Single substitutions in a minibinder against an Actinomycetes cold shock domain-containing protein

A lone tryptophan, in a loop near the C terminus, was the most distinctive residue of the binding site on the target, a cold shock domain-containing protein from Actinomycetes. The site also included strands bearing aromatic and basic side chains, and helices on which aliphatic residues lay among charged ones. Nothing here rests on measurement, as all structures and outcomes were predicted.

Target sequence: METGKIIRFDPDKGYGFIRPDSGGDDLFVHTNDLSFEKAAARPGAQVRYRAEEGERGAKASSVHLVDHGTGPAEHVVTGAGGEVLGEVTYLTEITEVLLASSAGLTASQILDIRQALLLKARQHGWIAG

Starting binder sequence: GPGSGVISEAEAWEEYRRERREAESDPGFRELYQAMLDLVENNPNFAGMTAEDAYDIVYKVWKRLRRRQ

Predicted structure:
Amino acid sequence: METGKIIRFDPDKGYGFIRPDSGGDDLFVHTNDLSFEKAAARPGAQVRYRAEEGERGAKASSVHLVDHGTGPAEHVVTGAGGEVLGEVTYLTEITEVLLASSAGLTASQILDIRQALLLKARQHGWIAG
Amino acid sequence: GPGSGVISEAEAWEEYRRERREAESDPGFRELYQAMLDLVENNPNFAGMTAEDAYDIVYKVWKRLRRRQ
């Protein structure tokens, strides 16, 4: 059994990907291989699994949650969806993404990254001023 | 399989690889990635960060940005 972090999971389509703690290629995971509720398969969730060779790459089976309280505060923020957001709110969302990053970023790294990426987003007109 | 609303492993990999190809062909993604690589190269706060880590960070941000546009 190996350990890793769920980096994405689509409960409607029933699949996701796990990043191994040991490194290497991401692994496909199907909802049927989860031993827990698929709603708990959130990005950032720590899991243990069996690595296998699948059709087009590595896949995980017998996936179990690791319940050693290391989950970052990546709770689903329930709120209004789908709105065009201003720069300040956009910056907050970038920060949330960076905090959820598997790279283990420091606060000073997050601040540097979000400033550089925000500048590029402004240059390309991706955010409403 | 015949299950409703659940895609096969092959479809999931194709979707995953398609999204990455789409990101890499997007000039906006490439600009964000270059900005991240410049930080890694020039800022000692990022010593030890890999290009794969930088790519993953930028991909997540780009995907969020694209959704908002």
């Amino acid at each position: 059994m190996e350990t890793g972090k769920i980096i994405r999971f689509d409960p409607d389509k029933g699949y996701g990907f796990i990043r191994p703690d040991s490194g290497g290629d991401d692994l496909f995971v199907h909802t049927n291989d989860l031993s827990f509720e698929k709603a708990a398969a959130r990005p950032g969730a720590q899991v243990r699994y069996r690595a296998e060779e699948g059709e087009r790459g590595a896949k995980a089976s017998s996936v179990h949650l690791v319940d050693h309280g290391t989950g970052p505060a990546e709770h689903v923020v329930t709120g209004a969806g789908g709105e065009v957001l201003g720069e300040v709110t956009y910056l907050t969302e970038i920060t949330e993404v960076l905090l959820a990053s598997s790279a283990g970023l420091t606060a000073s790294q997050i601040l540097d990254i979000r400033q550089a990426l925000l500048l590029k987003a402004r240059q390309h007109g991706w955010i409403a001023g | 399989g015949p299950g409703s609303g659940v895609i096969s492993e092959a479809e999931a990999w194709e979707e995953y690889r398609r999204e990455r190809r789409e990101a890499e062909s997007d000039p906006g993604f490439r600009e964000l990635y270059q900005a991240m690589l410049d930080l890694v190269e020039n800022n000692p706060n990022f010593a030890g960060m890999t290009a794969e880590d930088a790519y993953d960070i930028v991909y997540k941000v780009w995907k969020r940005l694209r959704r908002r546009q």

The binder had 69 residues and three helices. Helix 1 lay against the target's strands and neighbouring loops, while helices 2 and 3 mainly faced its helical region. Each design made one substitution in the baseline, meaning the best design up to that point.

V6A was likely neutral for binding relative to the starting baseline. In the binder's N-terminal loop, valine had only grazed target K13, and alanine made no lasting contact, so there was apparently little to lose. Binder L65 also parted from target W126, without evident cost. The substitution was not kept.

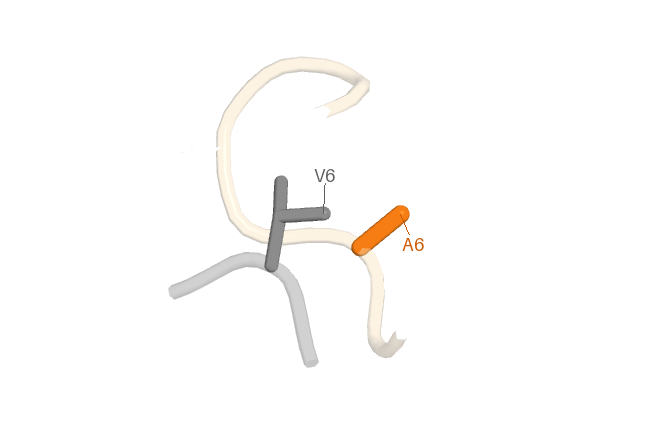
V6A, with the old binder laid onto the new pose, the old side chain gray and the new one orange; target residues, blue in close-ups, were too distant to draw. Here and below, any dashes link polar atoms that lie close in one sampled model; the discussion ignores those that don't recur across predictions.

By the model's reckoning, the E15Y variant was as good a binder as the baseline. The helix 1 glutamate had formed a salt bridge with target K13 and a hydrogen bond with target Y15, and the new tyrosine rested against both residues instead. Ring packing seemed to compensate for the polar interactions without surpassing them, and glutamate was retained.

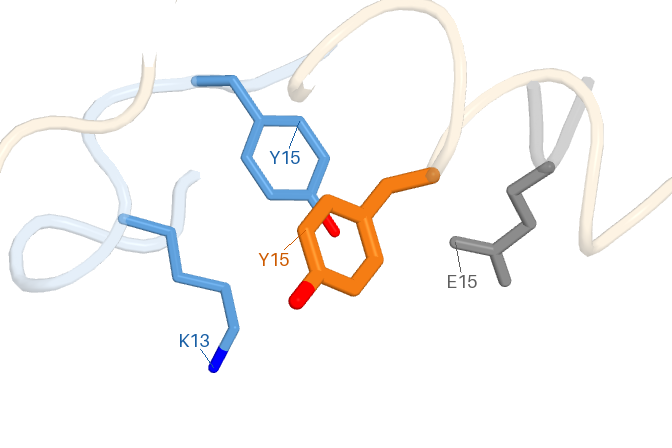
E15Y beside target K13 and Y15.

L39V was predicted to preserve the baseline's affinity. In helix 2, leucine had packed against target I113 and A116, whereas the shorter valine only brushed target D112 and A116. The contact between binder L65 and target W126 was again absent. The leucine's extra reach appeared dispensable in this background, but the baseline did not change.

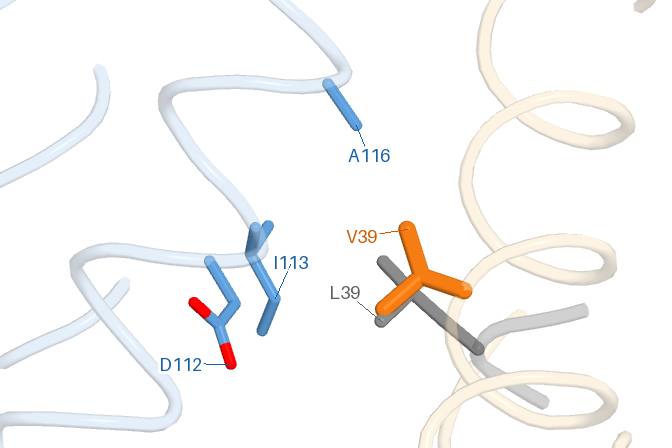
L39V with target D112, I113 and A116.

V6R probably left the binder holding the target just as tightly. The valine's marginal contact with target K13 disappeared, and arginine, despite its length and charge, found no stable partner. It presumably remained in solvent, and the substitution was set aside.

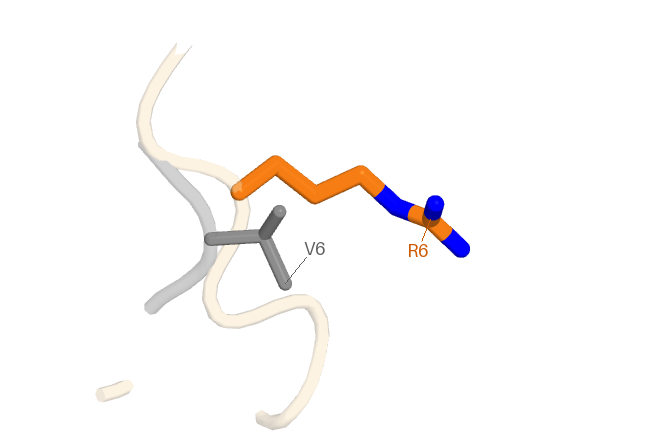
V6R, with the old binder overlaid on the new pose and no target residue near enough to draw.

The binder was next altered by R17E, and its predicted grip stayed as it was. The helix 1 arginine had donated a hydrogen bond to the backbone of target R56, at the price of bringing two positive charges together. Glutamate formed a salt bridge with that residue instead. The better charge pairing may have been offset by the lost hydrogen bond, and arginine stayed.

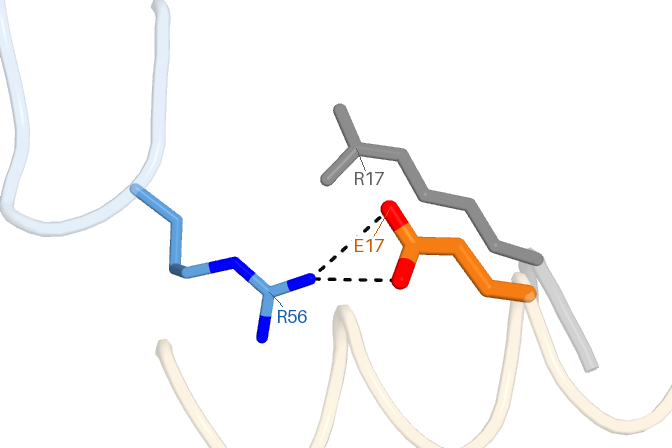
R17E beside target R56.

Against the target, the R68L form performed better than the baseline in the predictions. Near the end of helix 3, arginine had lain against target L85 and formed a salt bridge with target E93. Leucine packed against both, while binder L65 lost contact with target W126. Exposed salt bridges often contribute little because water competes for the charges, so a nonpolar side chain plausibly suited this patch better. R68L entered the baseline.

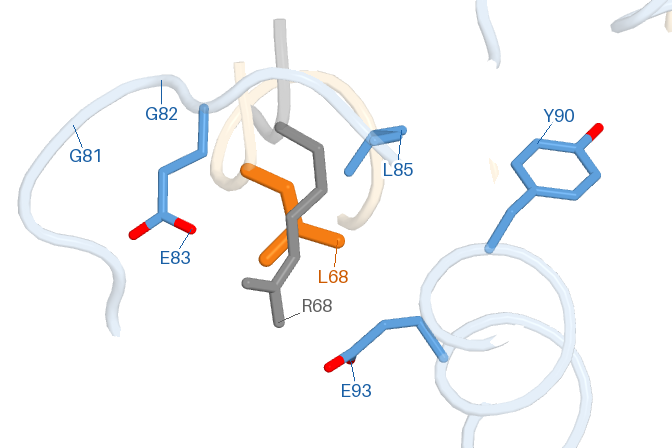
R68L among target residues including L85, Y90 and E93.

Relative to this new baseline, G28M was likely beneficial for binding. Glycine, early in helix 2, had scarcely reached target W126, whereas methionine settled against the tryptophan. A flexible, sulfur-containing side chain fits well on an aromatic ring, and methionine also favors a helix more than glycine does. Either property could have contributed. G28M was carried forward with R68L.

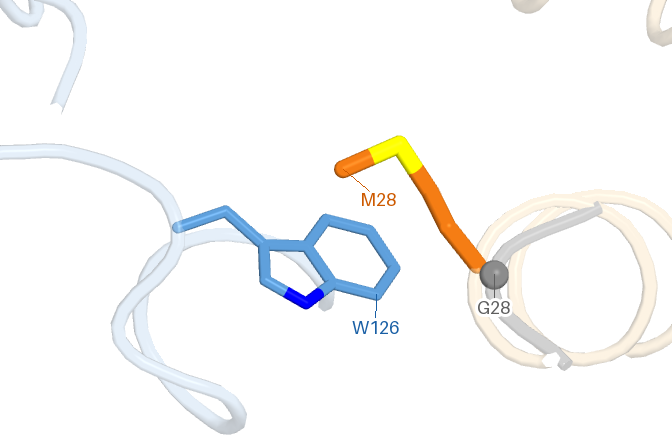
G28M beside target W126, with the old binder overlaid on the new pose.

As modelled, the F46T variant was a weaker binder than the baseline. From the loop between helices 2 and 3, phenylalanine had covered target Q109, D112 and I113, but threonine reached only Q109. Binder I57 and V61 lost their respective contacts with target L105 and L117, and binder R64 lost a salt bridge with target E96. New contacts, including binder M36 with target L117 and binder M49 with target I113, evidently did not compensate. Phenylalanine was kept.

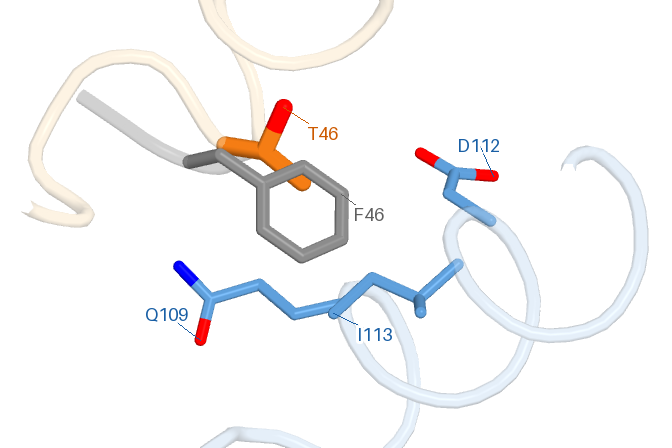
Overlay of F46T with target Q109, D112 and I113.

M36Y was predicted to reduce affinity compared with the baseline. Both side chains packed from helix 2 against target I113, so the direct contact did not explain the result. Nearby, binder L39 shifted from target A116 to D112, and binder V61 left target L117. The rigid ring may have fitted less easily than methionine and disturbed its neighbours. It was not adopted.

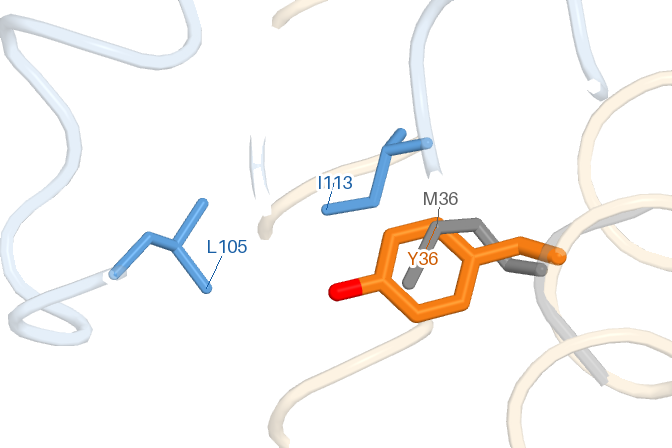
Overlay of M36Y with target L105 and I113.

R64V probably left the binder attached less tightly. The helix 3 arginine had packed against target E93 and V97 while forming salt bridges with target E93 and E96. Valine preserved the packing but neither salt bridge, and a hydrogen bond gained between binder R17 and the backbone of target R56 did not rescue the design. Positive charge therefore seemed useful opposite this acidic pair, although valine's lower helix propensity may also have mattered. Arginine remained.

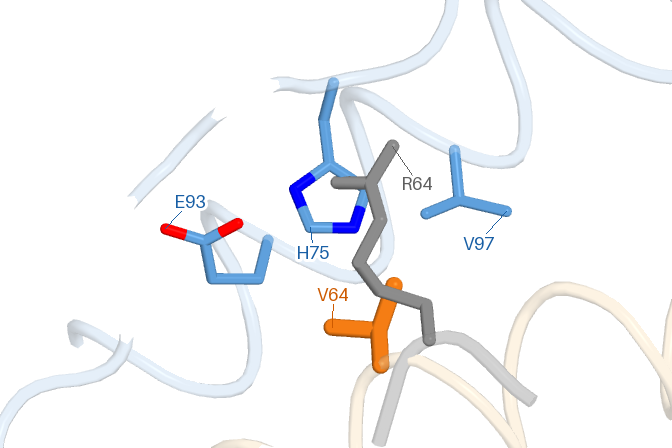
Overlay of R64V with target H75, E93 and V97.

When the binder was altered by F46N, its computed grip loosened. Like threonine, asparagine touched target Q109 but gave up the ring's contacts with target D112 and I113. Binder I57 and V61 again separated from target L105 and L117, and binder L39 moved from target A116 to D112. Despite some added contacts elsewhere, a small polar residue appeared unable to replace the ring, and the substitution was dropped.

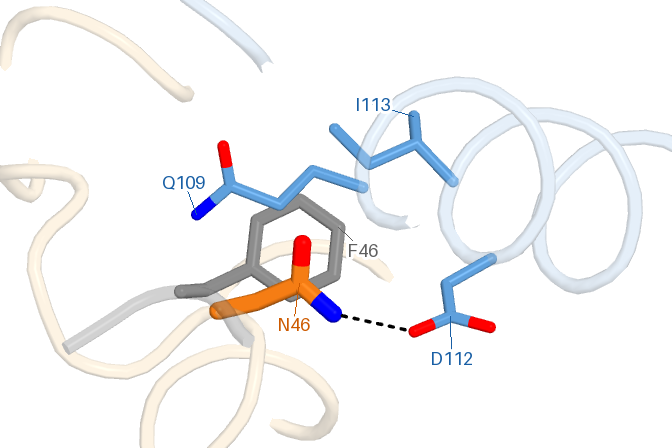
Overlay of F46N with target Q109, D112 and I113.

The F46H form was predicted to perform far worse against the target than the baseline. Histidine retained the contacts with target Q109, D112 and I113 and even added a hydrogen bond to D112, while binder E9 gained a salt bridge with target K59. As with threonine and asparagine, however, binder I57 lost target L105. All three results suggested a preference for a large nonpolar side chain, though the contacts did not explain why histidine fared worst. The baseline stood.

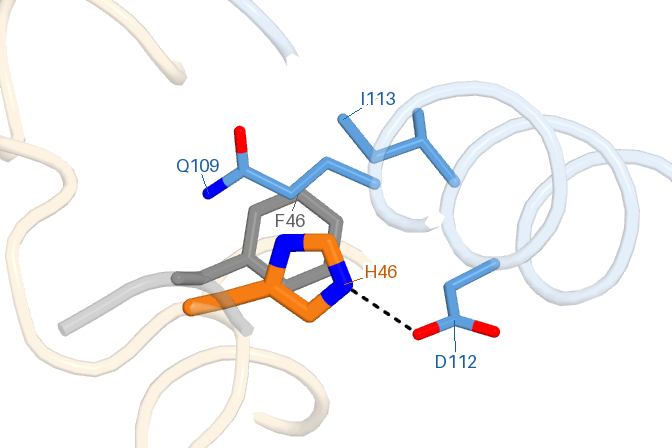
Overlay of F46H with target Q109, D112 and I113.

K60P was likely beneficial for binding relative to the baseline. The helix 3 lysine had only skimmed target V97, S101 and S102. Proline packed against V97, and the adjacent binder V61 exchanged target L117 for L98. Proline usually destabilizes a helix, but here its compact nonpolar ring, or a local backbone adjustment, may have seated helix 3 better on the aliphatic surface. K60P joined G28M and R68L in the baseline.

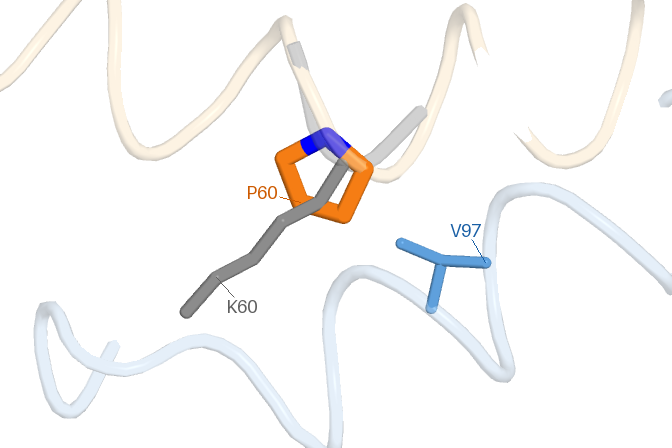
Overlay of K60P with target V97.

By the model's estimate, the R17Y variant bound as well as the baseline. Tyrosine gave up the arginine's hydrogen bond to the backbone of target R56 and made no persistent contact of its own. Far away, binder Q69 gained a hydrogen bond to the backbone of target W126. Together with R17E, this suggested that little depended on binder position 17, which was left as arginine.

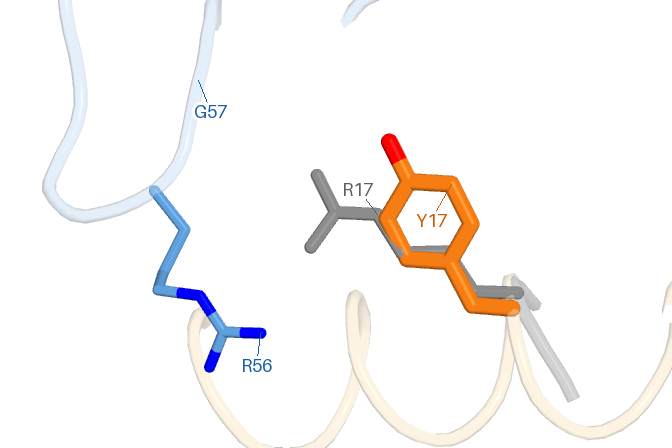
R17Y beside target R56 and G57.

Compared with the baseline, V6Y was expected to reduce affinity. Valine by now rested against target H30. Tyrosine kept that contact, spread over target D12, K13 and G14, and formed a hydrogen bond with target K38. These added contacts did not account for the decline, although confining a bulky ring on a flexible loop against a polar surface may have carried a cost. Valine was retained.

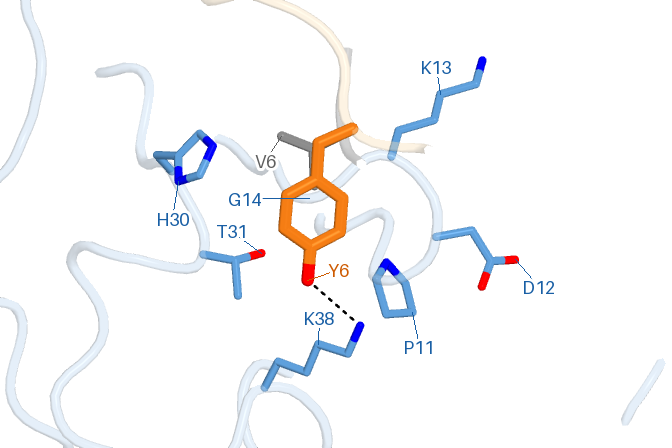
V6Y among target residues including D12, K13, G14, H30 and K38.

With V6N, the design probably bound just as tightly as the baseline. Asparagine lost the valine's contact with target H30 and formed no consistent replacement. As with alanine and arginine, a side chain that stayed clear of the target seemed acceptable at this loop position. The baseline was unchanged.

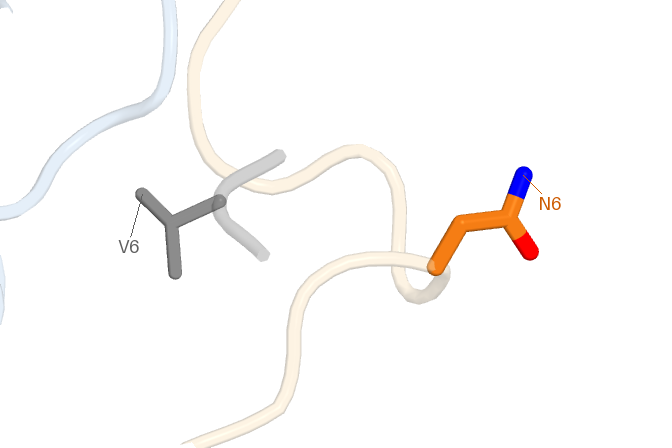
Overlay of V6N, with no target residue near enough to draw.

The binder was altered by L68N, and its modelled grip was thereby loosened. In the baseline, leucine lay against target E93. Asparagine touched target L85 instead, and binder P60 gained a contact with target S101. Leucine had thus outranked both a charged and a neutral polar residue, consistent with a preference for a nonpolar, helix-compatible side chain here. It was kept.

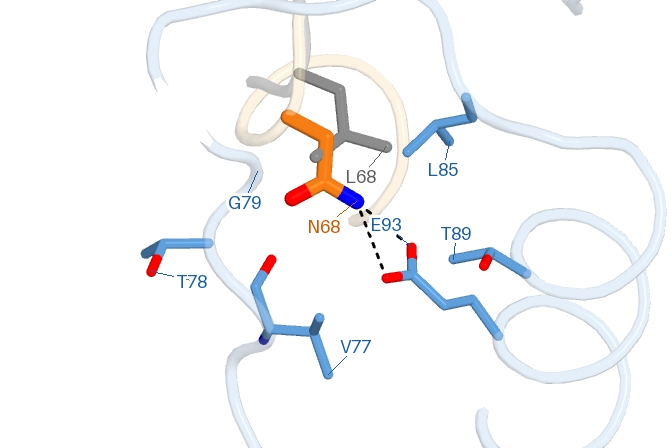
L68N among target residues including L85, T89 and E93.

The best design overall carried G28M, K60P and R68L. It ranked far above the starting binder, and its interface was predicted with confidence.

Final binder sequence: GPGSGVISEAEAWEEYRRERREAESDPMFRELYQAMLDLVENNPNFAGMTAEDAYDIVYPVWKRLRRLQ

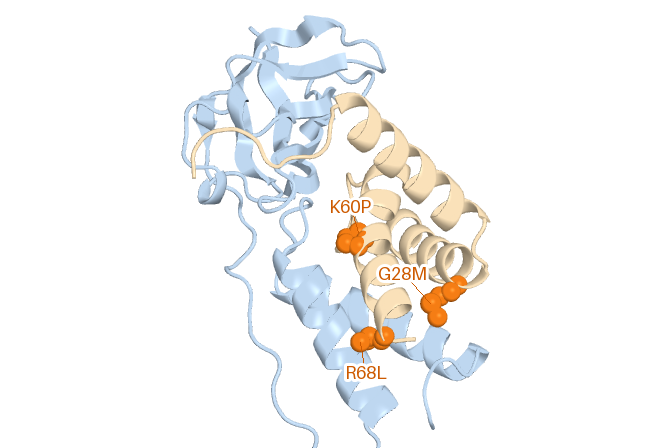
The whole final complex, with the target pale blue, the binder pale orange and side chains that differ from the start as orange spheres.

Overall, the predictions favored well-fitted nonpolar side chains on and around the target's helical region. On the binder, these were methionine at position 28 against target W126, phenylalanine at 46 across target Q109, D112 and I113, proline at 60 against target V97, and leucine at 68 beside target E93. Flexible methionine was preferred to tyrosine at 36, and arginine to valine at 64, opposite target E93 and E96. In the modelled complex, binder W13 and Y16 also lay on the aromatic strand surface around target F17, and binder E19, E31 and D56 paired with target R8, K120 and R19, respectively. Those positions were not varied, so their importance was untested.

The predictions disfavored polar replacements at binder positions 46 and 68, above all histidine at 46, as well as tyrosine at 6 or 36 and loss of the arginine at 64. Positions 15, 17 and 39 tolerated the substitutions tried, as did position 6 apart from tyrosine. An added hydrogen bond or salt bridge was no guarantee of improvement, and each favored substitution instead placed a nonpolar side chain against a target residue already within reach.